A nanobody against the bacterial nitrogen regulatory protein P-II

The nanobody covers a largely helical face of P-II, where a small nonpolar patch lies among acidic side chains. What follows describes computed structures and predicted changes in binding, with nothing measured.

Target sequence: MKKIEAIIKPFKLDEVKEALQDIGIQGLSVTEVKGFGRQKGHTELYRGAEYVVDFLPKVKVEVVVQDDMVDGAIEAIVQAARTDKIGDGKIFVSPVDQAIRIRTGESGDDAI

Starting nanobody: EVQLVESGGGLVQAGGSLRLSCVASGIILDGRLLAWYRQPPGNERDWVATIFRESASYADSVKGRFTVSRDNAKNTLYLQMNSLEPEDTATYYCWDRRDKIWGQGTLVTVSS

Structure prediction before any mutation:
Amino acid sequence: MKKIEAIIKPFKLDEVKEALQDIGIQGLSVTEVKGFGRQKGHTELYRGAEYVVDFLPKVKVEVVVQDDMVDGAIEAIVQAARTDKIGDGKIFVSPVDQAIRIRTGESGDDAI
Amino acid sequence: EVQLVESGGGLVQAGGSLRLSCVASGIILDGRLLAWYRQPPGNERDWVATIFRESASYADSVKGRFTVSRDNAKNTLYLQMNSLEPEDTATYYCWDRRDKIWGQGTLVTVSS
């Protein structure tokens, strides 16, 4: 099984979620992240939002899938998240040695 | 004009087998993420199976009994359904993720 981490534009989150659900992938986690771009002398004058304005907001979608679903999940995410403009994001795929459902103790593919 | 046309549905007794076909016209299925859904009478459409390249995934309720496959030369998606149960009674639809195209459906009725 593999973990897929997709860093995407925030306004594409609903479409990516739908695309994954459409192919039978149910469980996912979302983390709000910020990308740091080119440094410029910039305004820190707006109350409490200075660093937030300078960072590009992104979301990270995490899902763990069976090995045979990896290519399908990647295709679904790419098609849903693409705008063909700068900042469309990246997908990282890494192996997962073990998955355990906390409630039941189920492990491996049964836990995802 | 792009169409997906399902066929092969019908009446079958519990424990029987049936093979559904989905023939595409106006698009080429090779390289696409394709799925089967089913809609039991009076219920919403449920995901059944997904195929992308050599990878396939199945809903828990059909795993081990149903097999999705494709024949790129015939531009056709298949669903082999074995050990059918009355709960498998539904209208079965094929679906193309890229263009979000649905077929018209083929009715499968499993009698006890």
């Amino acid at each position: 099984m593999k973990k897929i981490e997709a860093i995407i534009k925030p306004f594409k989150l609903d479409e990516v979620k739908e695309a994954l659900q459409d192919i039978g992938i149910q469980g996912l986690s979302v983390t709000e992240v910020k990308g740091f771009g080119r440094q410029k002398g910039h305004t820190e004058l707006y109350r409490g939002a200075e660093y937030v304005v300078d960072f590009l907001p992104k979301v990270k979608v995490e899902v763990v899938v069976q090995d045979d679903m990896v290519d399908g999940a990647i295709e679904a995410i790419v098609q849903a998240a693409r705008t063909d403009k700068i900042g469309d994001g990246k997908i990282f795929v890494s192996p997962v040695d073990q998955a355990i459902r906390i409630r039941t103790g189920e492990s491996g593919d049964d836990a995802i | 004009e792009v169409q997906l046309v399902e066929s092969g549905g019908g009446l079958v007794q519990a424990g029987g087998s049936l093979r559904l076909s989905c023939v595409a016209s106006g698009i080429i299925l090779d390289g696409r993420l394709l799925a089967w859904y089913r809609q039991p009478p009076g219920n919403e459409r449920d995901w059944v199976a997904t195929i992308f390249r050599e990878s396939a995934s199945y809903a828990d309720s059909v795993k081990g009994r149903f097999t999705v496959s494709r024949d790129n030369a015939k531009n056709t998606l298949y669903l082999q359904m074995n050990s059918l149960e009355p709960e498998d009674t539904a209208t079965y639809y094929c679906w193309d993720r890229r263009d979000k195209i649905w077929g018209q459906g083929t009715l499968v009725t499993v009698s006890s």

Residues are numbered sequentially along each chain, not by an antibody scheme. At the start, the binder's Leu33 (CDR1), Trp47 (framework) and Thr50 (CDR2) gather around the target's Ile23. The rest of CDR2 reaches the target helix that carries Asp68 to Glu75, while CDR3 meets the target's Ala19, Asp22 and Gln79. Each step edits the best design so far and is compared with it.

The first step, F52V+S55Q in CDR2, is predicted to bind far better. Phe52 lay against the target's Asp71, Gly72 and Glu75, and the smaller valine keeps the last two. Gln55 gives up serine's hydrogen bond to the target's Asp68 backbone and rests on Asp71 and Gly72. The pose shifts, bringing new hydrogen bonds from the binder's Gly31 backbone to the target's Gln79, and from its Tyr37 and Trp47 to the target's Asp22. The gain may reflect this reseating, though neither edit can be credited alone. Both carry forward.

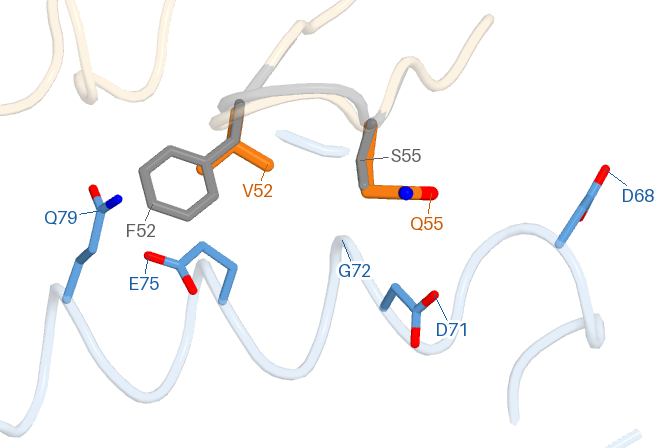
F52V+S55Q near the target's Asp71, Gly72 and Glu75, with the old binder laid onto the new pose, old side chains gray, new ones orange and target residues blue. Dashes in these pictures mark polar contacts in a single prediction; the description keeps to bonds found in a majority of the models.

Q55D+K100N gives a much poorer predicted binder, with no reliable placement on the target. Aspartate would put a negative charge beside the target's Asp71, and asparagine cannot keep the salt bridge from Lys100 in CDR3 to the target's Glu15. Both edits plausibly suit an acidic surface less well.

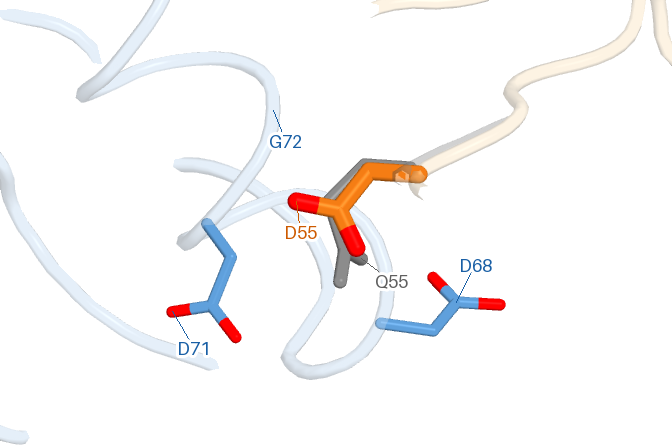
Q55D near the target's Asp68, Asp71 and Gly72, overlaid on the earlier pose.

G31L+T50M+R97I is predicted to bind far worse, and its position is uncertain. In the best design so far, Arg97 in CDR3 forms salt bridges with the target's Glu15, Glu18 and Asp22, which isoleucine cannot do. Methionine also removes the Thr50 hydroxyl, a partner for the target's Asp22 backbone, and leucine adds bulk where Gly31 approaches the target's Gln79. Any of these could contribute.

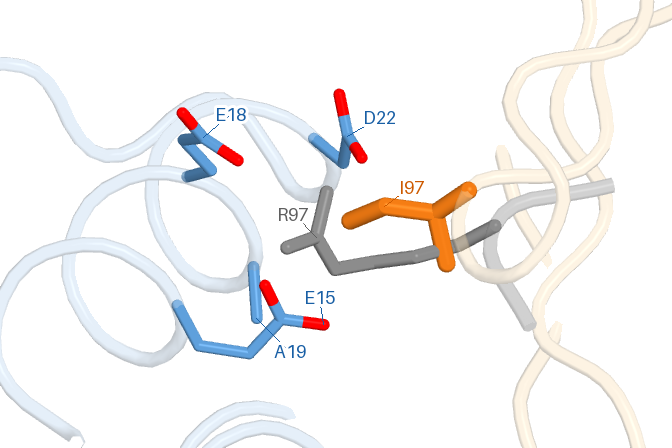
R97I near the target's Glu15, Glu18 and Asp22, overlaid on the earlier pose.

With Q55W alone, the nanobody is predicted to bind far better. Glutamine touched the target's Asp71 and Gly72. Tryptophan keeps Gly72, extends to Ile23 and Met69, and hydrogen-bonds to the Asp68 backbone. Its broad ring probably covers the nonpolar patch while still offering a polar group. Trp55 is kept.

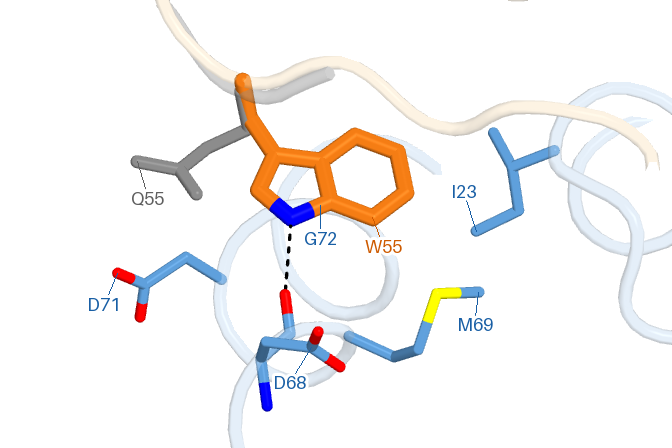
Q55W among the target's Ile23, Asp68, Met69 and Gly72.

The single edit L33Y makes a far poorer predicted binder. Leu33 fits against the target's Ile23 and Ala76, whereas the tyrosine variant finds no dependable pose. A larger ring with a polar tip may be hard to accommodate in this nonpolar spot.

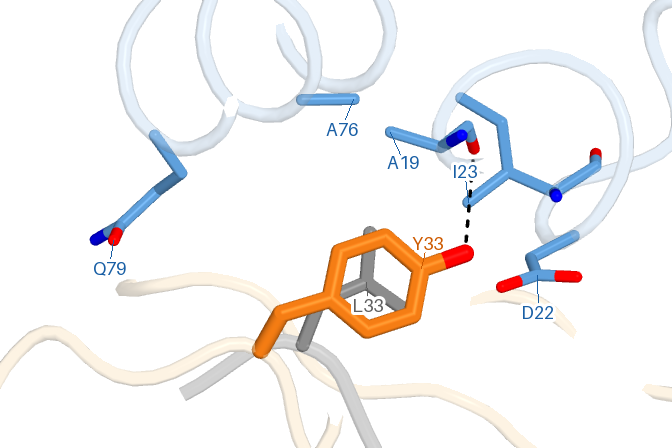
L33Y beside the target's Ile23 and Ala76.

A35K+S57W is predicted to bind much worse and cannot be placed with confidence. Ala35 in CDR1 only grazes the target's Asp22, while Ser57 in CDR2 hydrogen-bonds to the target's Ile23 backbone and touches Met69. Lysine might seem a good partner for aspartate, but both replacements are large and may crowd the interface.

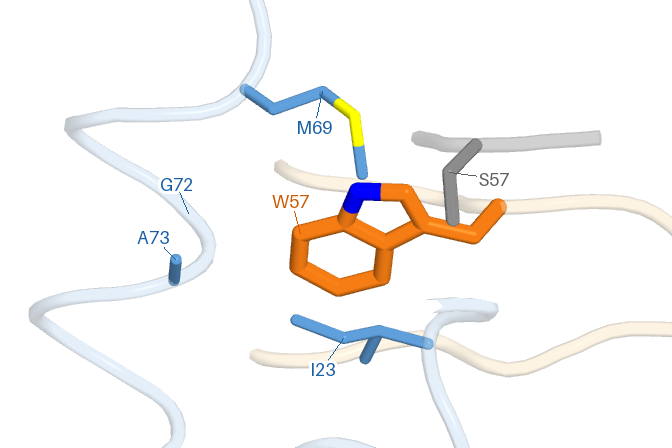
S57W near the target's Ile23, Met69 and Gly72.

R32T+W95N also yields a much poorer predicted binder, without a settled pose. Arg32 in CDR1 hardly reaches the target's Gln79, but Trp95 in CDR3 hydrogen-bonds to the target's Asp22. Losing tryptophan is the more obvious suspect, although the two edits are not separated.

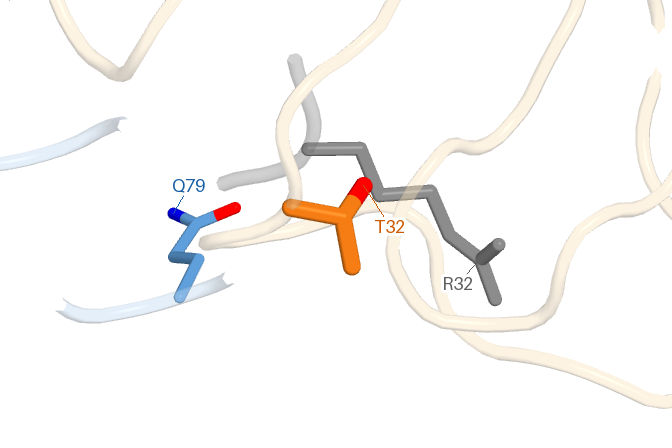
R32T near the target's Gln79.

For V52P+R97F, predicted binding is far worse and the pose unclear. Proline replaces the valine that touches the target's Glu75 and may distort CDR2. Phenylalanine offers bulk at position 97 but no charge for the target's acidic cluster.

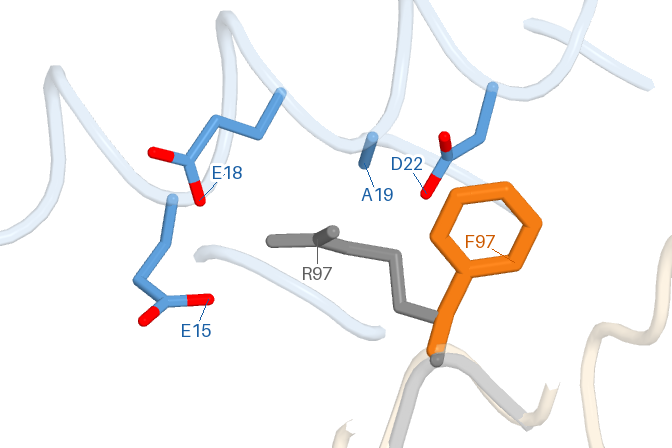
R97F near the target's Glu15, Glu18 and Asp22, overlaid on the earlier pose.

G31L+R97N is predicted to bind far worse, again with doubtful placement. Asparagine is polar, but too short and uncharged to reproduce arginine's salt bridges. Leucine may also disturb the binder's backbone hydrogen bond to the target's Gln79.

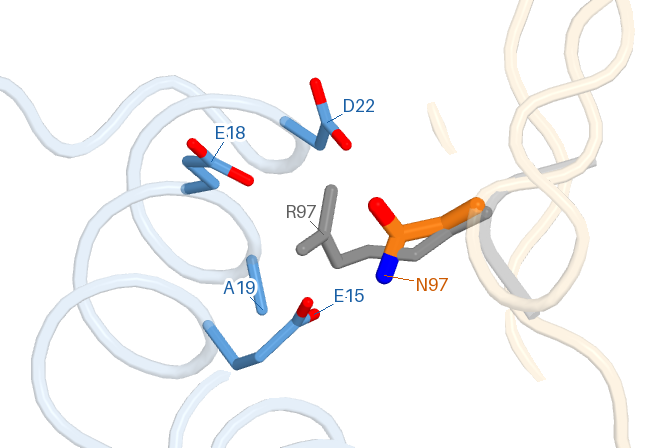
R97N near the target's Glu15, Glu18 and Asp22, overlaid on the earlier pose.

V52R+W55T produces a far poorer predicted binder whose pose is unresolved. Arginine could in principle pair with the target's Glu75, but threonine is too small to span the target's Ile23, Met69 and Gly72 as Trp55 does. That lost coverage may be the main cost.

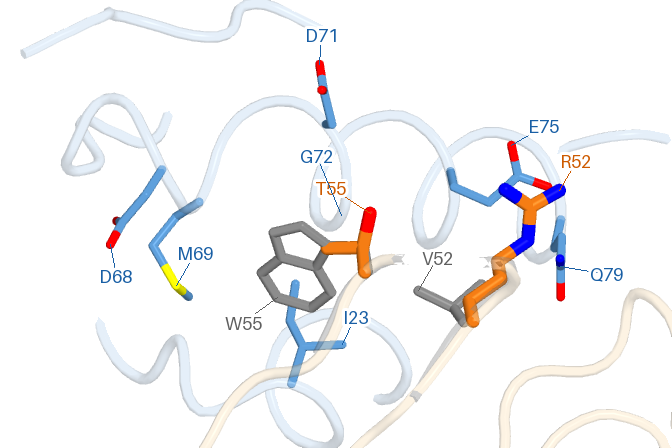
V52R+W55T near the target's Ile23, Met69, Gly72 and Glu75, overlaid on the earlier pose.

With V52N+R97G, the design is predicted to bind much worse and has no trustworthy pose. Asparagine makes the contact with the target's Glu75 polar. Glycine removes the whole side chain at 97, including the stem that lay along the target's Glu18 and Ala19.

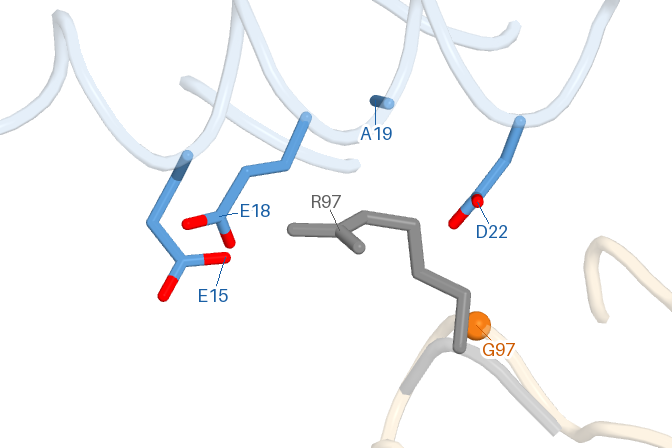
R97G near the target's Glu18, Ala19 and Asp22, overlaid on the earlier pose.

L33Y+R97S+K100I is a far poorer predicted binder, with no convincing placement. It removes both CDR3 charges that pair with the target's Glu15. Since L33Y alone already causes a large predicted loss, this step says little about those charges.

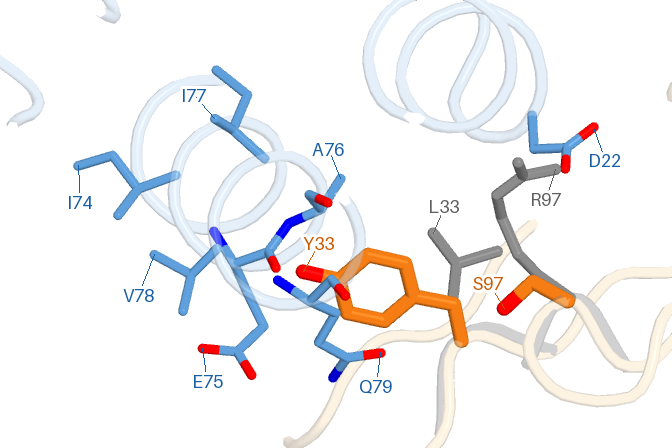
L33Y+R97S with the target's Asp22, Ala76 and Gln79, overlaid on the earlier pose.

T50S+E54D+S57G, all in CDR2, is predicted to bind better. Ser50 keeps threonine's hydrogen bond to the target's Asp22 backbone and its contact with Ile23. Position 54 has no lasting target contact before or after, and Gly57 gives up serine's contacts. Elsewhere, the binder's Trp55 gains contact with the target's Asp71 and its Trp95 rests against the target's Asp22, while Arg97 loses a hydrogen bond to the target's Glu15 backbone. Smaller side chains may let the tryptophans settle, but the contacts give no clear explanation. All three edits carry forward.

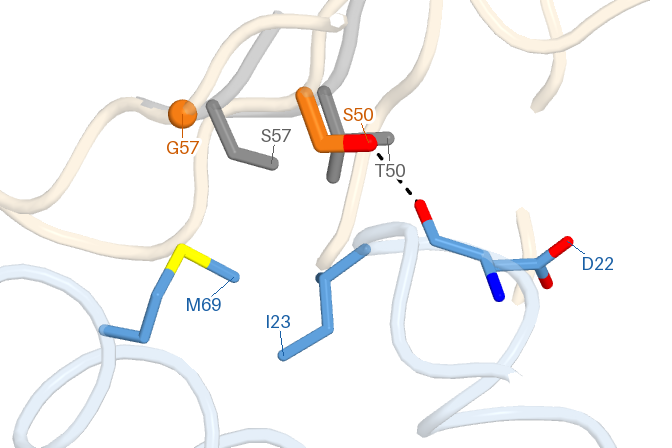
T50S+S57G near the target's Asp22, Ile23 and Met69.

V52E+R97T is predicted to bind far worse, leaving the pose in doubt. Glutamate would face the like charge of the target's Glu75, and threonine forfeits arginine's salt bridges. Either could weaken the fit to this acidic face.

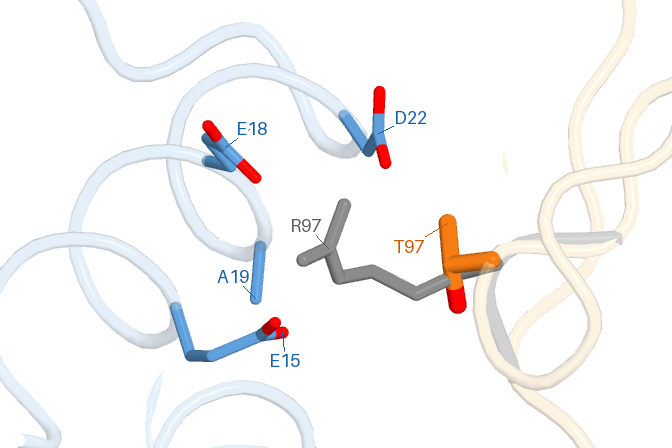
R97T near the target's Glu15, Glu18 and Asp22, overlaid on the earlier pose.

R53N leaves predicted binding about the same. Arg53 in CDR2 forms a salt bridge with the target's Glu75, which asparagine only brushes. This charge pair therefore seems dispensable, perhaps because water competes for it. With no gain, Arg53 stays.

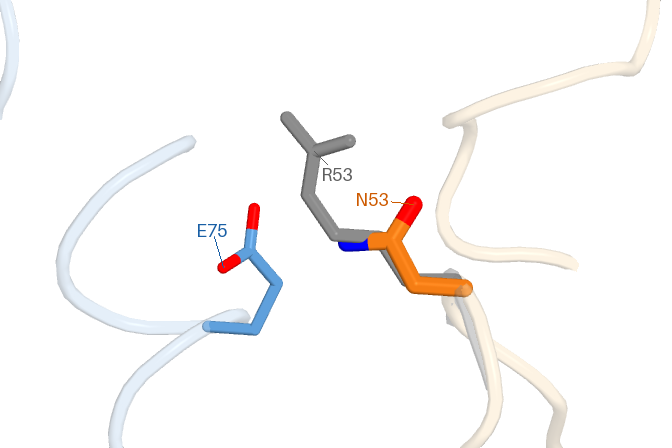
R53N beside the target's Glu75.

L33V+V52Y gives a much poorer predicted binder that cannot be reliably positioned. Valine may fall short of the target's Ile23 and Ala76, which leucine reaches. Tyrosine returns a large ring to position 52, beside the target's Glu75, where the present pose may lack room.

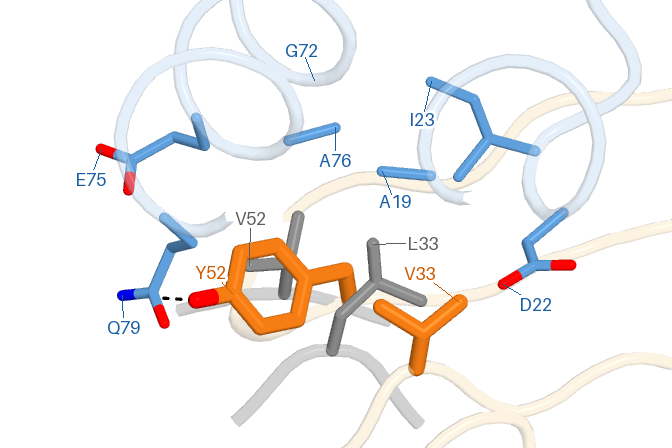
L33V+V52Y near the target's Ile23, Glu75 and Ala76.

V52A+K100R is predicted to bind worse. Alanine still touches the target's Glu75, but Arg100 pairs with the target's Glu18 instead of Glu15, and the binder's Arg97 also loses its bridge to Glu15. Leaving that glutamate without these partners may explain the decline, as may the smaller side chain at 52.

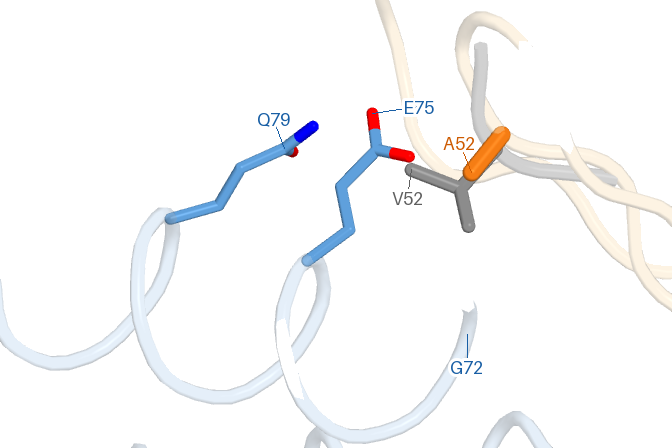
V52A near the target's Gly72, Glu75 and Gln79.

The best design overall carries T50S+F52V+E54D+S55W+S57G. It is predicted to bind far better than the starting nanobody, with a confidently modelled interface.

Final nanobody: EVQLVESGGGLVQAGGSLRLSCVASGIILDGRLLAWYRQPPGNERDWVASIVRDWAGYADSVKGRFTVSRDNAKNTLYLQMNSLEPEDTATYYCWDRRDKIWGQGTLVTVSS

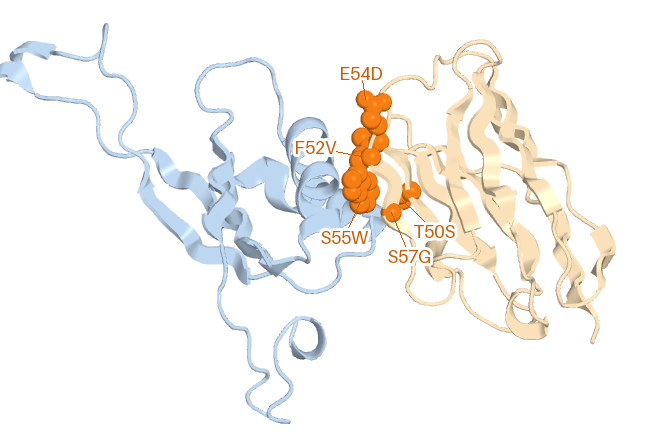
The final complex, with the target pale blue, the binder pale orange and side chains that differ from the start as orange spheres.

The predictions favor a binder that covers the target's nonpolar patch and complements the acids around it. The clearest evidence, from single edits, supports tryptophan at binder position 55, over the target's Ile23, Met69 and Gly72, and leucine rather than tyrosine at 33, against Ile23 and Ala76. The binder's Tyr37, Trp47, Ser50 and Trp95 supply hydrogen bonds around the target's Asp22, and its Arg97 and Lys100 supply long, positive side chains for the cluster of Glu15, Glu18 and Asp22. Every variant lacking Arg97 is a far poorer predicted binder, though each carries other edits too. Combined edits likewise suggest keeping a compact valine at 52 and avoiding bulk at 31, 35, 50 and 57 or negative charge at 52 and 55. The charge at 53 appears optional.